Engineer: The surface this minibinder covers on a bacterial DUF1499 domain-containing protein is mostly loops rich in aromatic side chains, with a helix along one edge.

The target sequence is: MCKQLWAGRLVIVAALALNGCSGGRPPLNLGVTEGRLAPCPDSPNCVSSQAADENQRIEALRYTGDTTQARNRLLAVLNRMERVHLRQADADYLHAEFSSAWFGFIDDVEFQFNPPGVIQARSASRTGYYDFGVNRERVNAIRAQFDAPR

The 67-residue starting binder is: QLEPLTDEQLEQMAKEMPEMVEELKENGLTESAEKMQAMIKNPEFGEFMRVDHPPEGFEEFDKKINQ

Predicted structure:
Amino acid sequence: MCKQLWAGRLVIVAALALNGCSGGRPPLNLGVTEGRLAPCPDSPNCVSSQAADENQRIEALRYTGDTTQARNRLLAVLNRMERVHLRQADADYLHAEFSSAWFGFIDDVEFQFNPPGVIQARSASRTGYYDFGVNRERVNAIRAQFDAPR
Amino acid sequence: QLEPLTDEQLEQMAKEMPEMVEELKENGLTESAEKMQAMIKNPEFGEFMRVDHPPEGFEEFDKKINQ
């Protein structure tokens, strides 16, 4: 199942849909459901601006003015970062995968533009338990760059 | 879905951990890099990475790293 199939449209679609290696498959709970990002599991490798548990809670990103401009600003921050792959970029939702060069560990970072002026964030590892604080520190770094003077 | 690391993933991680520390530093994630470096020195490293729940002793270890 982990073989790369190449040279065909059907192969490309199937590979994207299945993401077929152990530990590399996107979680099924990504996205917005009933106006919210998914809750974090009971593990330290997930943080969310919507988490009730303080150990998992992070600050949302905040902006004034036009949501489209804020979204484009956030995209610019993400595009300057290393090892990021933007999986989905809707008007009010972004999903980026961050990976390690050496292991292919994947963290899913999601942003939901809701309500106006607020960008909810969730960052979670697909595998393992302890993430060395990477998910929290990454979102904090993104927020710092997003908040920095233009 | 959270999955524990396999034995193969853990072996590969141990081999490449020093380079992972440098990657984190290059990306500006210095607090995380310091935590990872401290974990390398812990003889219980493999046990902390094999589970999908907090193992015994993890809270004390985590406090030491974050002091």

How do they fit together?

Analyst: All structures and outcomes here are computed rather than measured, with each substitution judged by how a structure predictor scores the interface. The binder's first helix lies against target Trp102, Phe103 and Phe105. Its second helix begins at target Glu137 and runs past Phe132, while its N-terminal loop and fourth helix meet the target stretch from Gly128 to Tyr130. Each variant is built on the best design so far, the incumbent, and compared with it.

Engineer: What does Q9E do in the binder's first helix?

Analyst: Computed binding stays about level. Glutamine only grazes target Phe103, as does glutamate, so the new charge finds no evident partner. A few packing contacts fade elsewhere, and the starting design remains the incumbent.

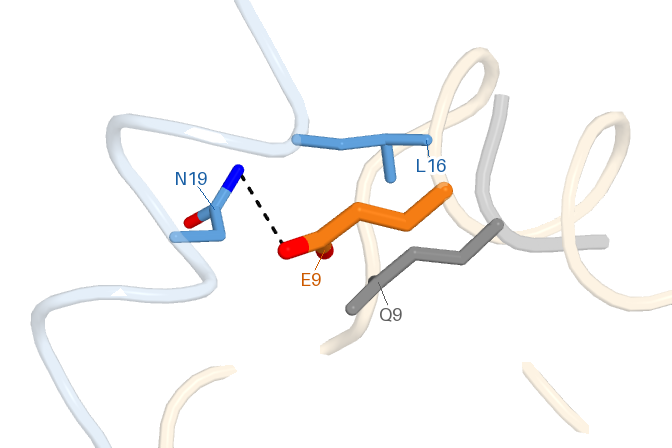
Q9E near target Leu16 and Asn19, with the old side chain in gray, the new one in orange and target residues in blue. Each close-up shows one of several predicted models, with close polar atoms joined by dashes; a bond that most other predictions lack is treated as absent in the text.

Engineer: And L2F, in the N-terminal loop?

Analyst: It is about even by the score. Leucine rests on target Gly128 and Tyr129, and the larger ring keeps both while reaching Ser43. Binder Met13 meanwhile loses touch with target Phe132. Leucine stays.

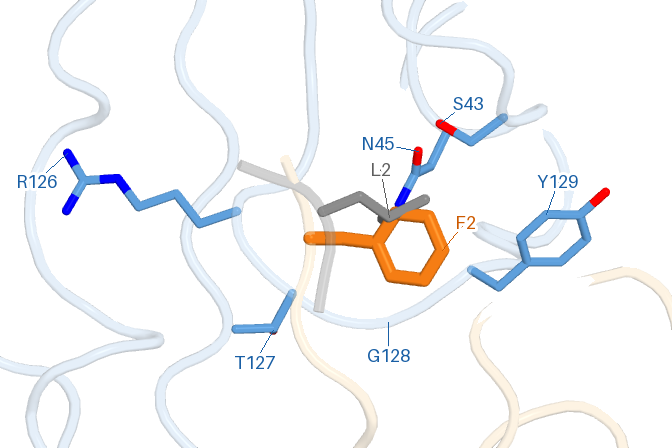
L2F with target Ser43, Asn45 and Arg126 through Tyr129.

Engineer: What about N27D, at the end of the first helix?

Analyst: That is expected to enhance affinity. Asparagine merely brushes target Glu82, whereas aspartate forms a salt bridge with target Arg83. Binder Glu23, already paired with that arginine, now packs against it too. Adding a negative charge beside a positive one, with little change in size, plausibly explains the gain. This variant becomes the incumbent.

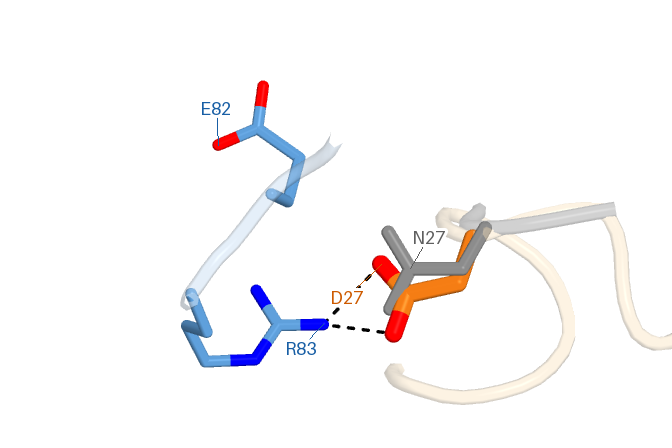
N27D with target Glu82 and Arg83.

Engineer: How does M13L fare in the first helix?

Analyst: Predicted affinity hardly moves. Methionine lies against target Phe105, and leucine leans on Phe103 instead. Trading one hydrophobic contact for another seems an even exchange, so Met13 stays.

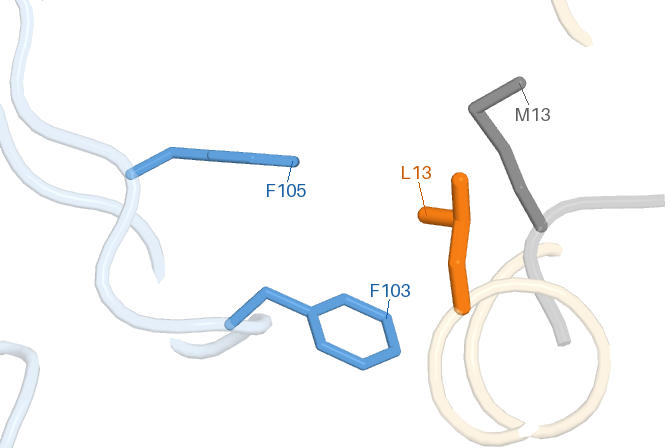
M13L with target Phe103 and Phe105.

Engineer: What does Q9E do now that Asp27 is present?

Analyst: The score is essentially unchanged. Glutamine packs against target Phe103 here, while glutamate turns to target Arg9, packing against it and forming a salt bridge. That partner lies outside the main site, and the pairing brings no net benefit. Gln9 is kept.

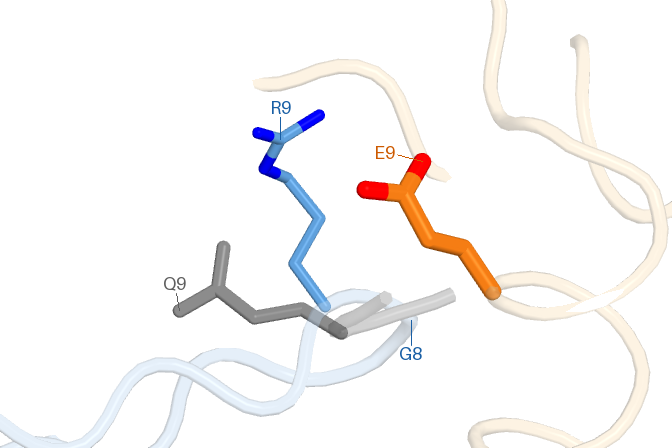
Q9E with target Gly8 and Arg9, the old binder overlaid on the new pose.

Engineer: What about D62E in the fourth helix?

Analyst: No real change in affinity is expected. Both acids hydrogen-bond to target Tyr130, and the longer glutamate also packs against it. Either length apparently serves, and the incumbent stands.

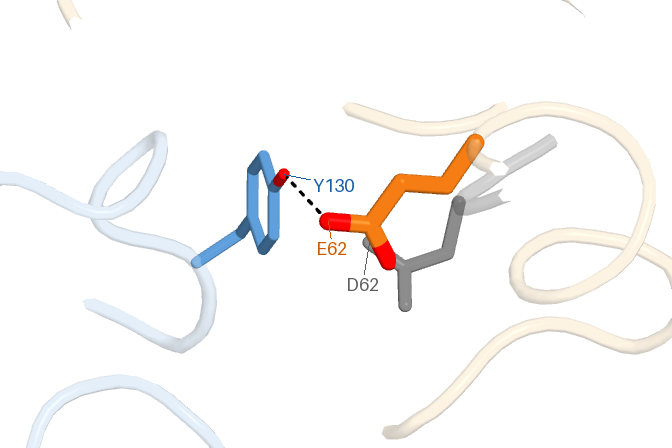
D62E with target Tyr130.

Engineer: And S32N, near the start of the second helix?

Analyst: Computed binding goes down sharply. Serine hydrogen-bonds to the backbone of target Phe132, Gly133 and Val134, packs against Val134, and bonds to Glu137 through both backbone and side chain. With asparagine, the model cannot place the binder reliably, so there are no new contacts to trust. Probably a small hydroxyl fits this tight polar niche and a bulkier amide does not. Ser32 stays.

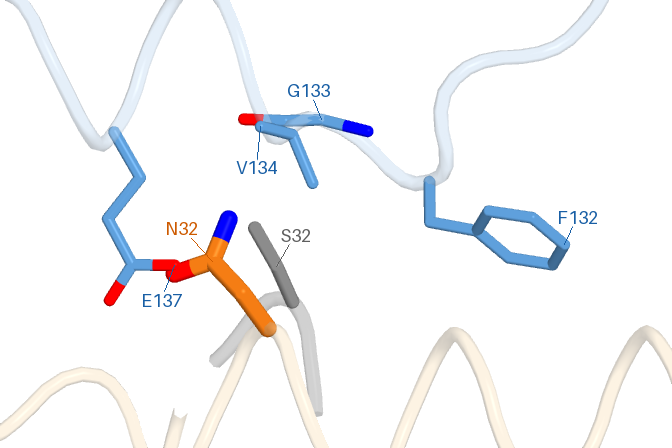
S32N with target Phe132, Gly133, Val134 and Glu137, the variant overlaid on the earlier design's pose.

Engineer: E3R reverses a charge in the N-terminal loop. What follows?

Analyst: It ties with the incumbent by the score. Both residues make a backbone-to-backbone hydrogen bond with target Gly128, and arginine adds packing on Thr127. A main-chain bond can survive a change of side chain, which likely explains the tolerance. Glu3 remains.

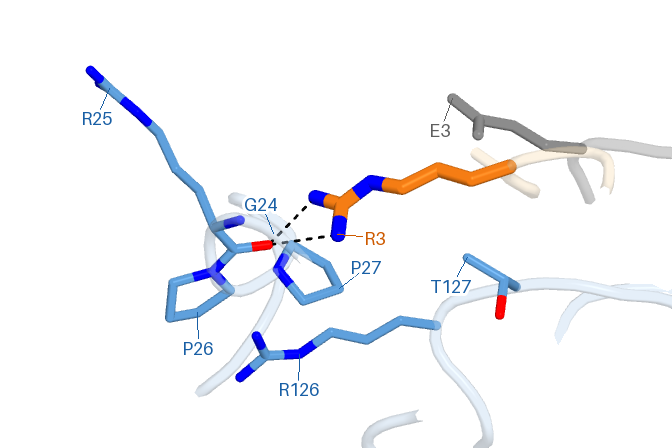
E3R with target Gly24 through Pro27, Arg126 and Thr127.

Engineer: What happens with L29N, in the loop between the first two helices?

Analyst: It is expected to reduce affinity greatly. Leucine packs against target Glu137, and the asparagine variant has no dependable docked arrangement. My inference is that leucine's nonpolar bulk both covers the target helix and steadies the turn into the binder's second helix, jobs a shorter polar group would do poorly. Leu29 is retained.

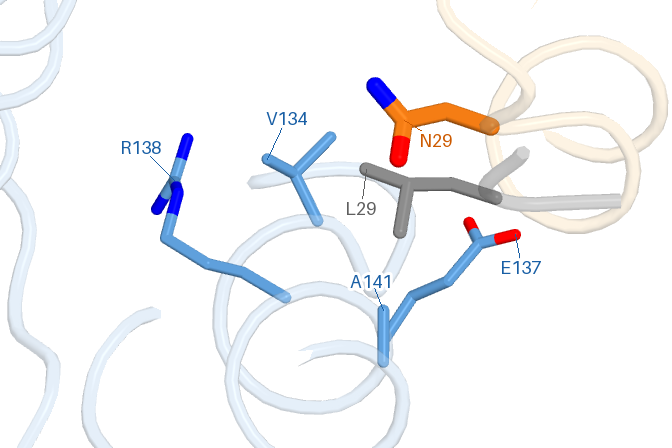
L29N with target Val134, Glu137, Arg138 and Ala141.

Engineer: And T30Y, where the second helix begins?

Analyst: Computed binding holds steady. Threonine and tyrosine both hydrogen-bond to target Glu137 through their backbone, and the ring adds no contact. The incumbent is unchanged.

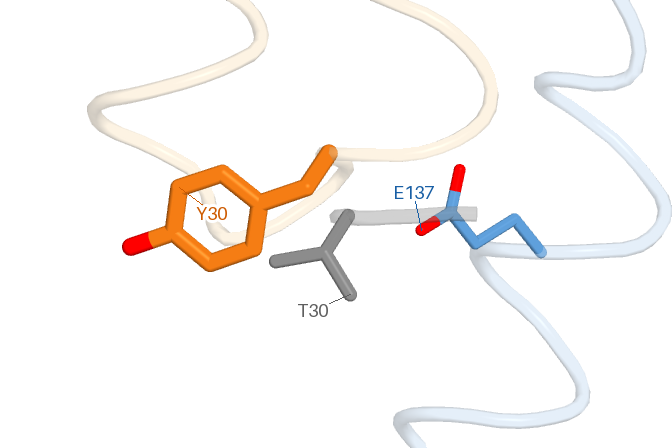
T30Y with target Glu137.

Engineer: What about the pair E16M/E23L in the first helix?

Analyst: That variant is inferior by the score. Glu16 only skims target Trp102, while methionine packs against Trp102, Phe103 and Trp6. Glu23, however, has a salt bridge to target Arg83, hydrogen bonds to Ser100 and the Ala101 backbone, and packing that extends to Trp102. Leucine keeps just a faint touch on Arg83. Losing that polar network is the likelier cause, though neither substitution is tested alone. Both are dropped.

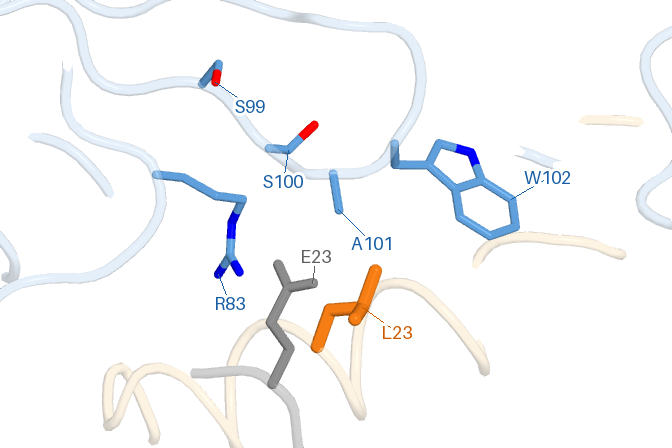
E23L with target Arg83 and Ser99 through Trp102.

Engineer: What does T30R do?

Analyst: Affinity is predicted to be much the same. Arginine preserves the backbone hydrogen bond to target Glu137 but forms no salt bridge with it, so an opposite charge nearby is not enough. Thr30 stays.

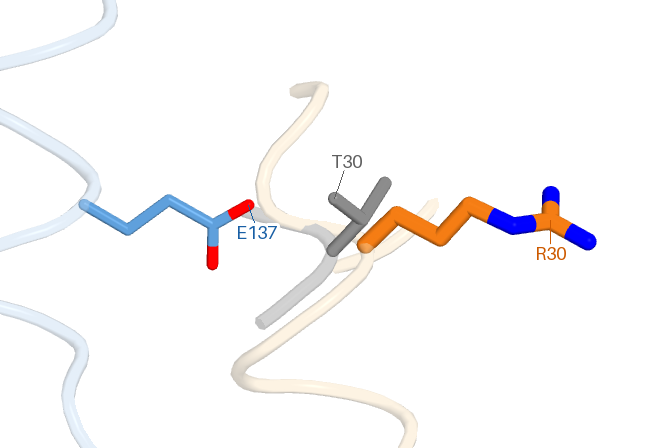
T30R with target Glu137, the old binder overlaid on the new pose.

Engineer: And I65L, near the binder's C-terminus?

Analyst: The score shows no meaningful difference. Isoleucine packs against target Tyr130, while leucine has no lasting contact with the target. That suggests the contact is peripheral. The incumbent keeps Ile65.

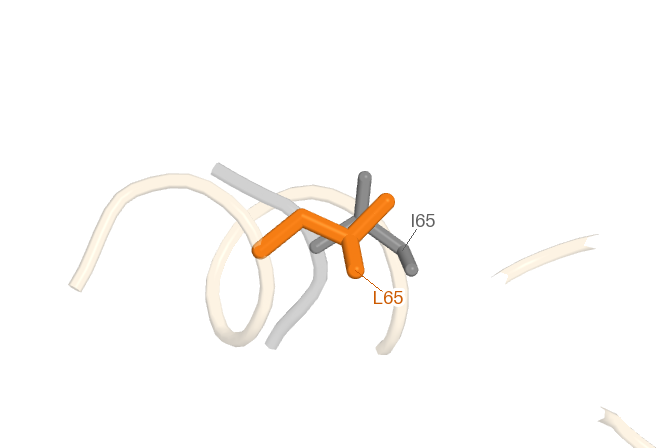
I65L, with the old binder overlaid on the new pose and no target residue near enough to draw.

Engineer: How about T30N?

Analyst: Computed binding neither rises nor falls appreciably, and the substitution is not kept. The backbone bond to target Glu137 persists. With threonine, tyrosine, arginine and asparagine all comparable, this position appears to contribute through its main chain.

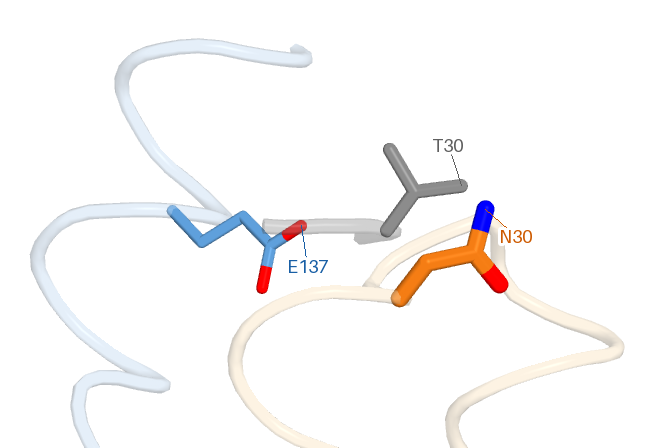
T30N with target Glu137.

Engineer: What comes of L2F/E16V, spanning the N-terminal loop and first helix?

Analyst: Computed binding goes up markedly, making this the incumbent. Leu2 touches target Ser43 and Tyr129, and phenylalanine covers Gly128 as well. Valine packs against target Trp102, which Glu16 scarcely reaches. Nearby, binder Glu3 gains a backbone hydrogen bond with target Arg126, and binder Leu5 settles on target Phe103 and Thr127.

A nonpolar side chain should suit the tryptophan's face, and the N-terminal loop looks better seated. Still, L2F alone is neutral in the starting design and E16V is never tested alone, so the credit belongs to the pair.

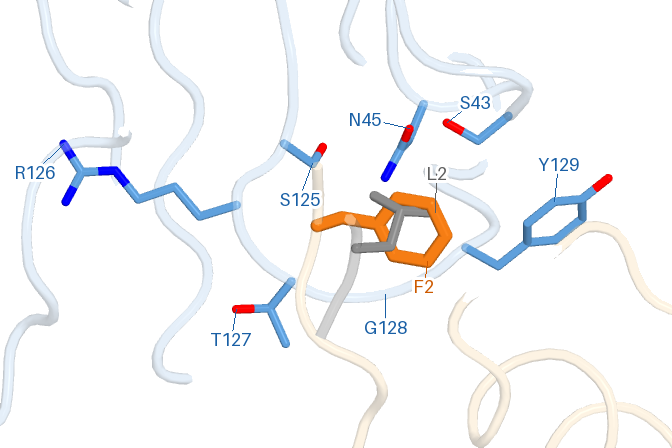
L2F with target Ser43, Asn45 and Ser125 through Tyr129.

Engineer: What does P4M do in the N-terminal loop?

Analyst: It is on a par with the incumbent by the score. Proline just grazes target Thr127, and methionine finds no stable partner. Binder Phe2 gains contacts while binder Gln9, Phe45 and Met49 lose some, with no net advantage. Pro4 stays.

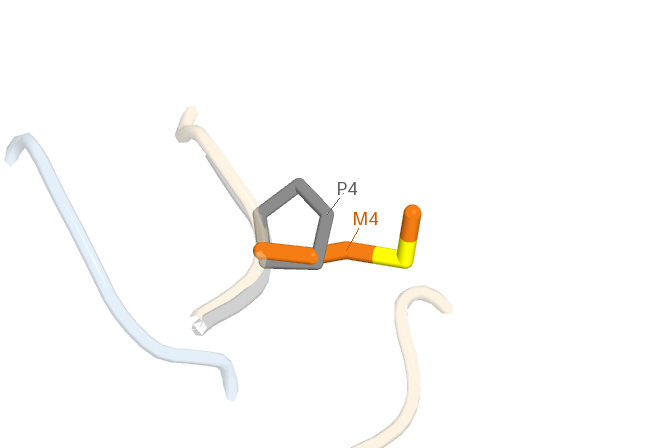
P4M, with no target residue near enough to draw.

Engineer: And M36I, within the second helix?

Analyst: A large reduction in affinity is expected. Both residues pack against target Phe132, but with isoleucine the binder shifts. Binder Phe2 leaves target Ser43, and binder Glu3 loses its backbone bonds to target Arg126 and Gly128, although binder Asp62 gains a hydrogen bond to target Tyr130. Isoleucine branches close to the backbone and may not mould around the ring as flexible methionine can, displacing even distant contacts. Met36 is kept.

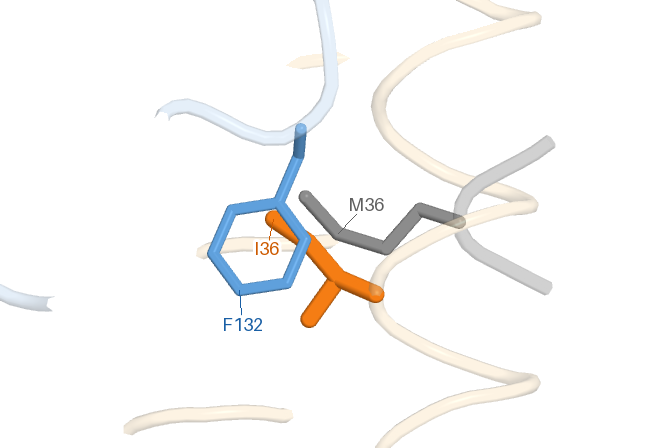
M36I with target Phe132.

Engineer: What about F2E?

Analyst: Computed binding goes down. Phenylalanine lies on target Ser43, Gly128 and Tyr129, whereas glutamate holds no consistent contact. The binder moves, its Glu3 loses both backbone bonds, and its Leu5 leaves target Phe103. Gains elsewhere, including binder Val16 on Phe103, do not compensate. Taken with the leucine result, this suggests position 2 needs a hydrophobic side chain to pin the loop. Phe2 stays.

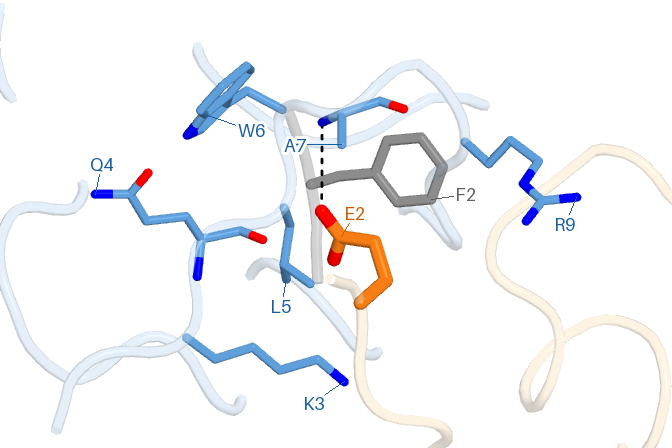
F2E with target Lys3 through Ala7 and Arg9, the old binder overlaid on the new pose.

Engineer: And M39V, farther along the second helix?

Analyst: It is superior by the score and becomes the incumbent. Methionine touches target Tyr130 and Phe132, while valine touches only Phe132. Binder Met17 now reaches that ring too, and binder Phe2 adds target Asn45, though binder Gln9 and Gln12 leave target Phe103. The smaller side chain may let its neighbours settle closer, but the contacts alone do not clearly explain the gain.

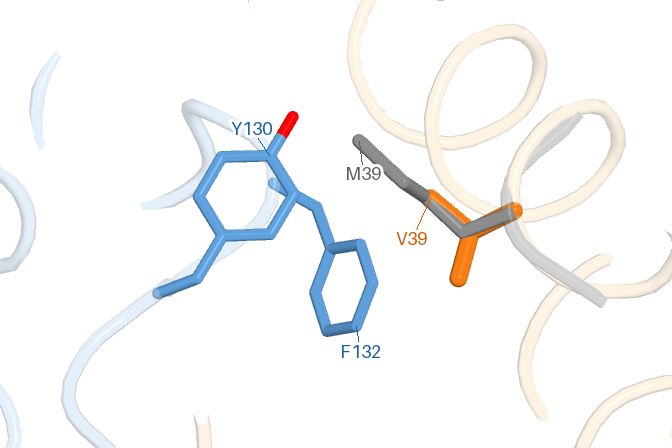
M39V with target Tyr130 and Phe132.

Engineer: Which design is best overall?

Analyst: The one carrying L2F/E16V/N27D/M39V. It is far superior to the start by the score, and its interface is predicted with confidence.

Its sequence is: QFEPLTDEQLEQMAKVMPEMVEELKEDGLTESAEKMQAVIKNPEFGEFMRVDHPPEGFEEFDKKINQ

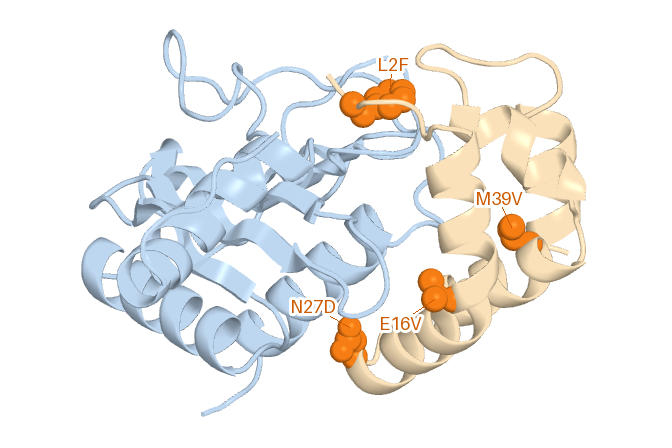
The final complex, with the target in pale blue, the binder in pale orange and side chains that differ from the start as orange spheres.

Engineer: So what does this target want from a binder?

Analyst: The predictions favor hydrophobic cover for its aromatic loops. Binder Met13, Val16 and Met20 meet the patch formed by target Trp102, Phe103 and Phe105. Target Phe132 is surrounded by binder residues including Met17, Met36, Val39 and Phe45, with flexible methionine preferred at 36 and compact valine at 39. A hydrophobic residue at binder position 2, here phenylalanine, appears to hold the N-terminal loop where position 3 can bond to the target backbone.

They also favor precise polar contacts: acids at binder positions 23 and 27 facing target Arg83, and a small serine at 32 against the backbone of target Phe132 through Val134, with nonpolar Leu29 beside target Glu137. Binder positions 3 and 30 act mainly through their backbone and tolerate the side chains tried, while the changes at 4, 9, 13, 62 and 65 offer little.

The things to avoid, on these predictions, are a bulkier amide at binder position 32, a short polar residue at 29, isoleucine at 36, an acid at 2 and, less certainly, loss of the acid at 23.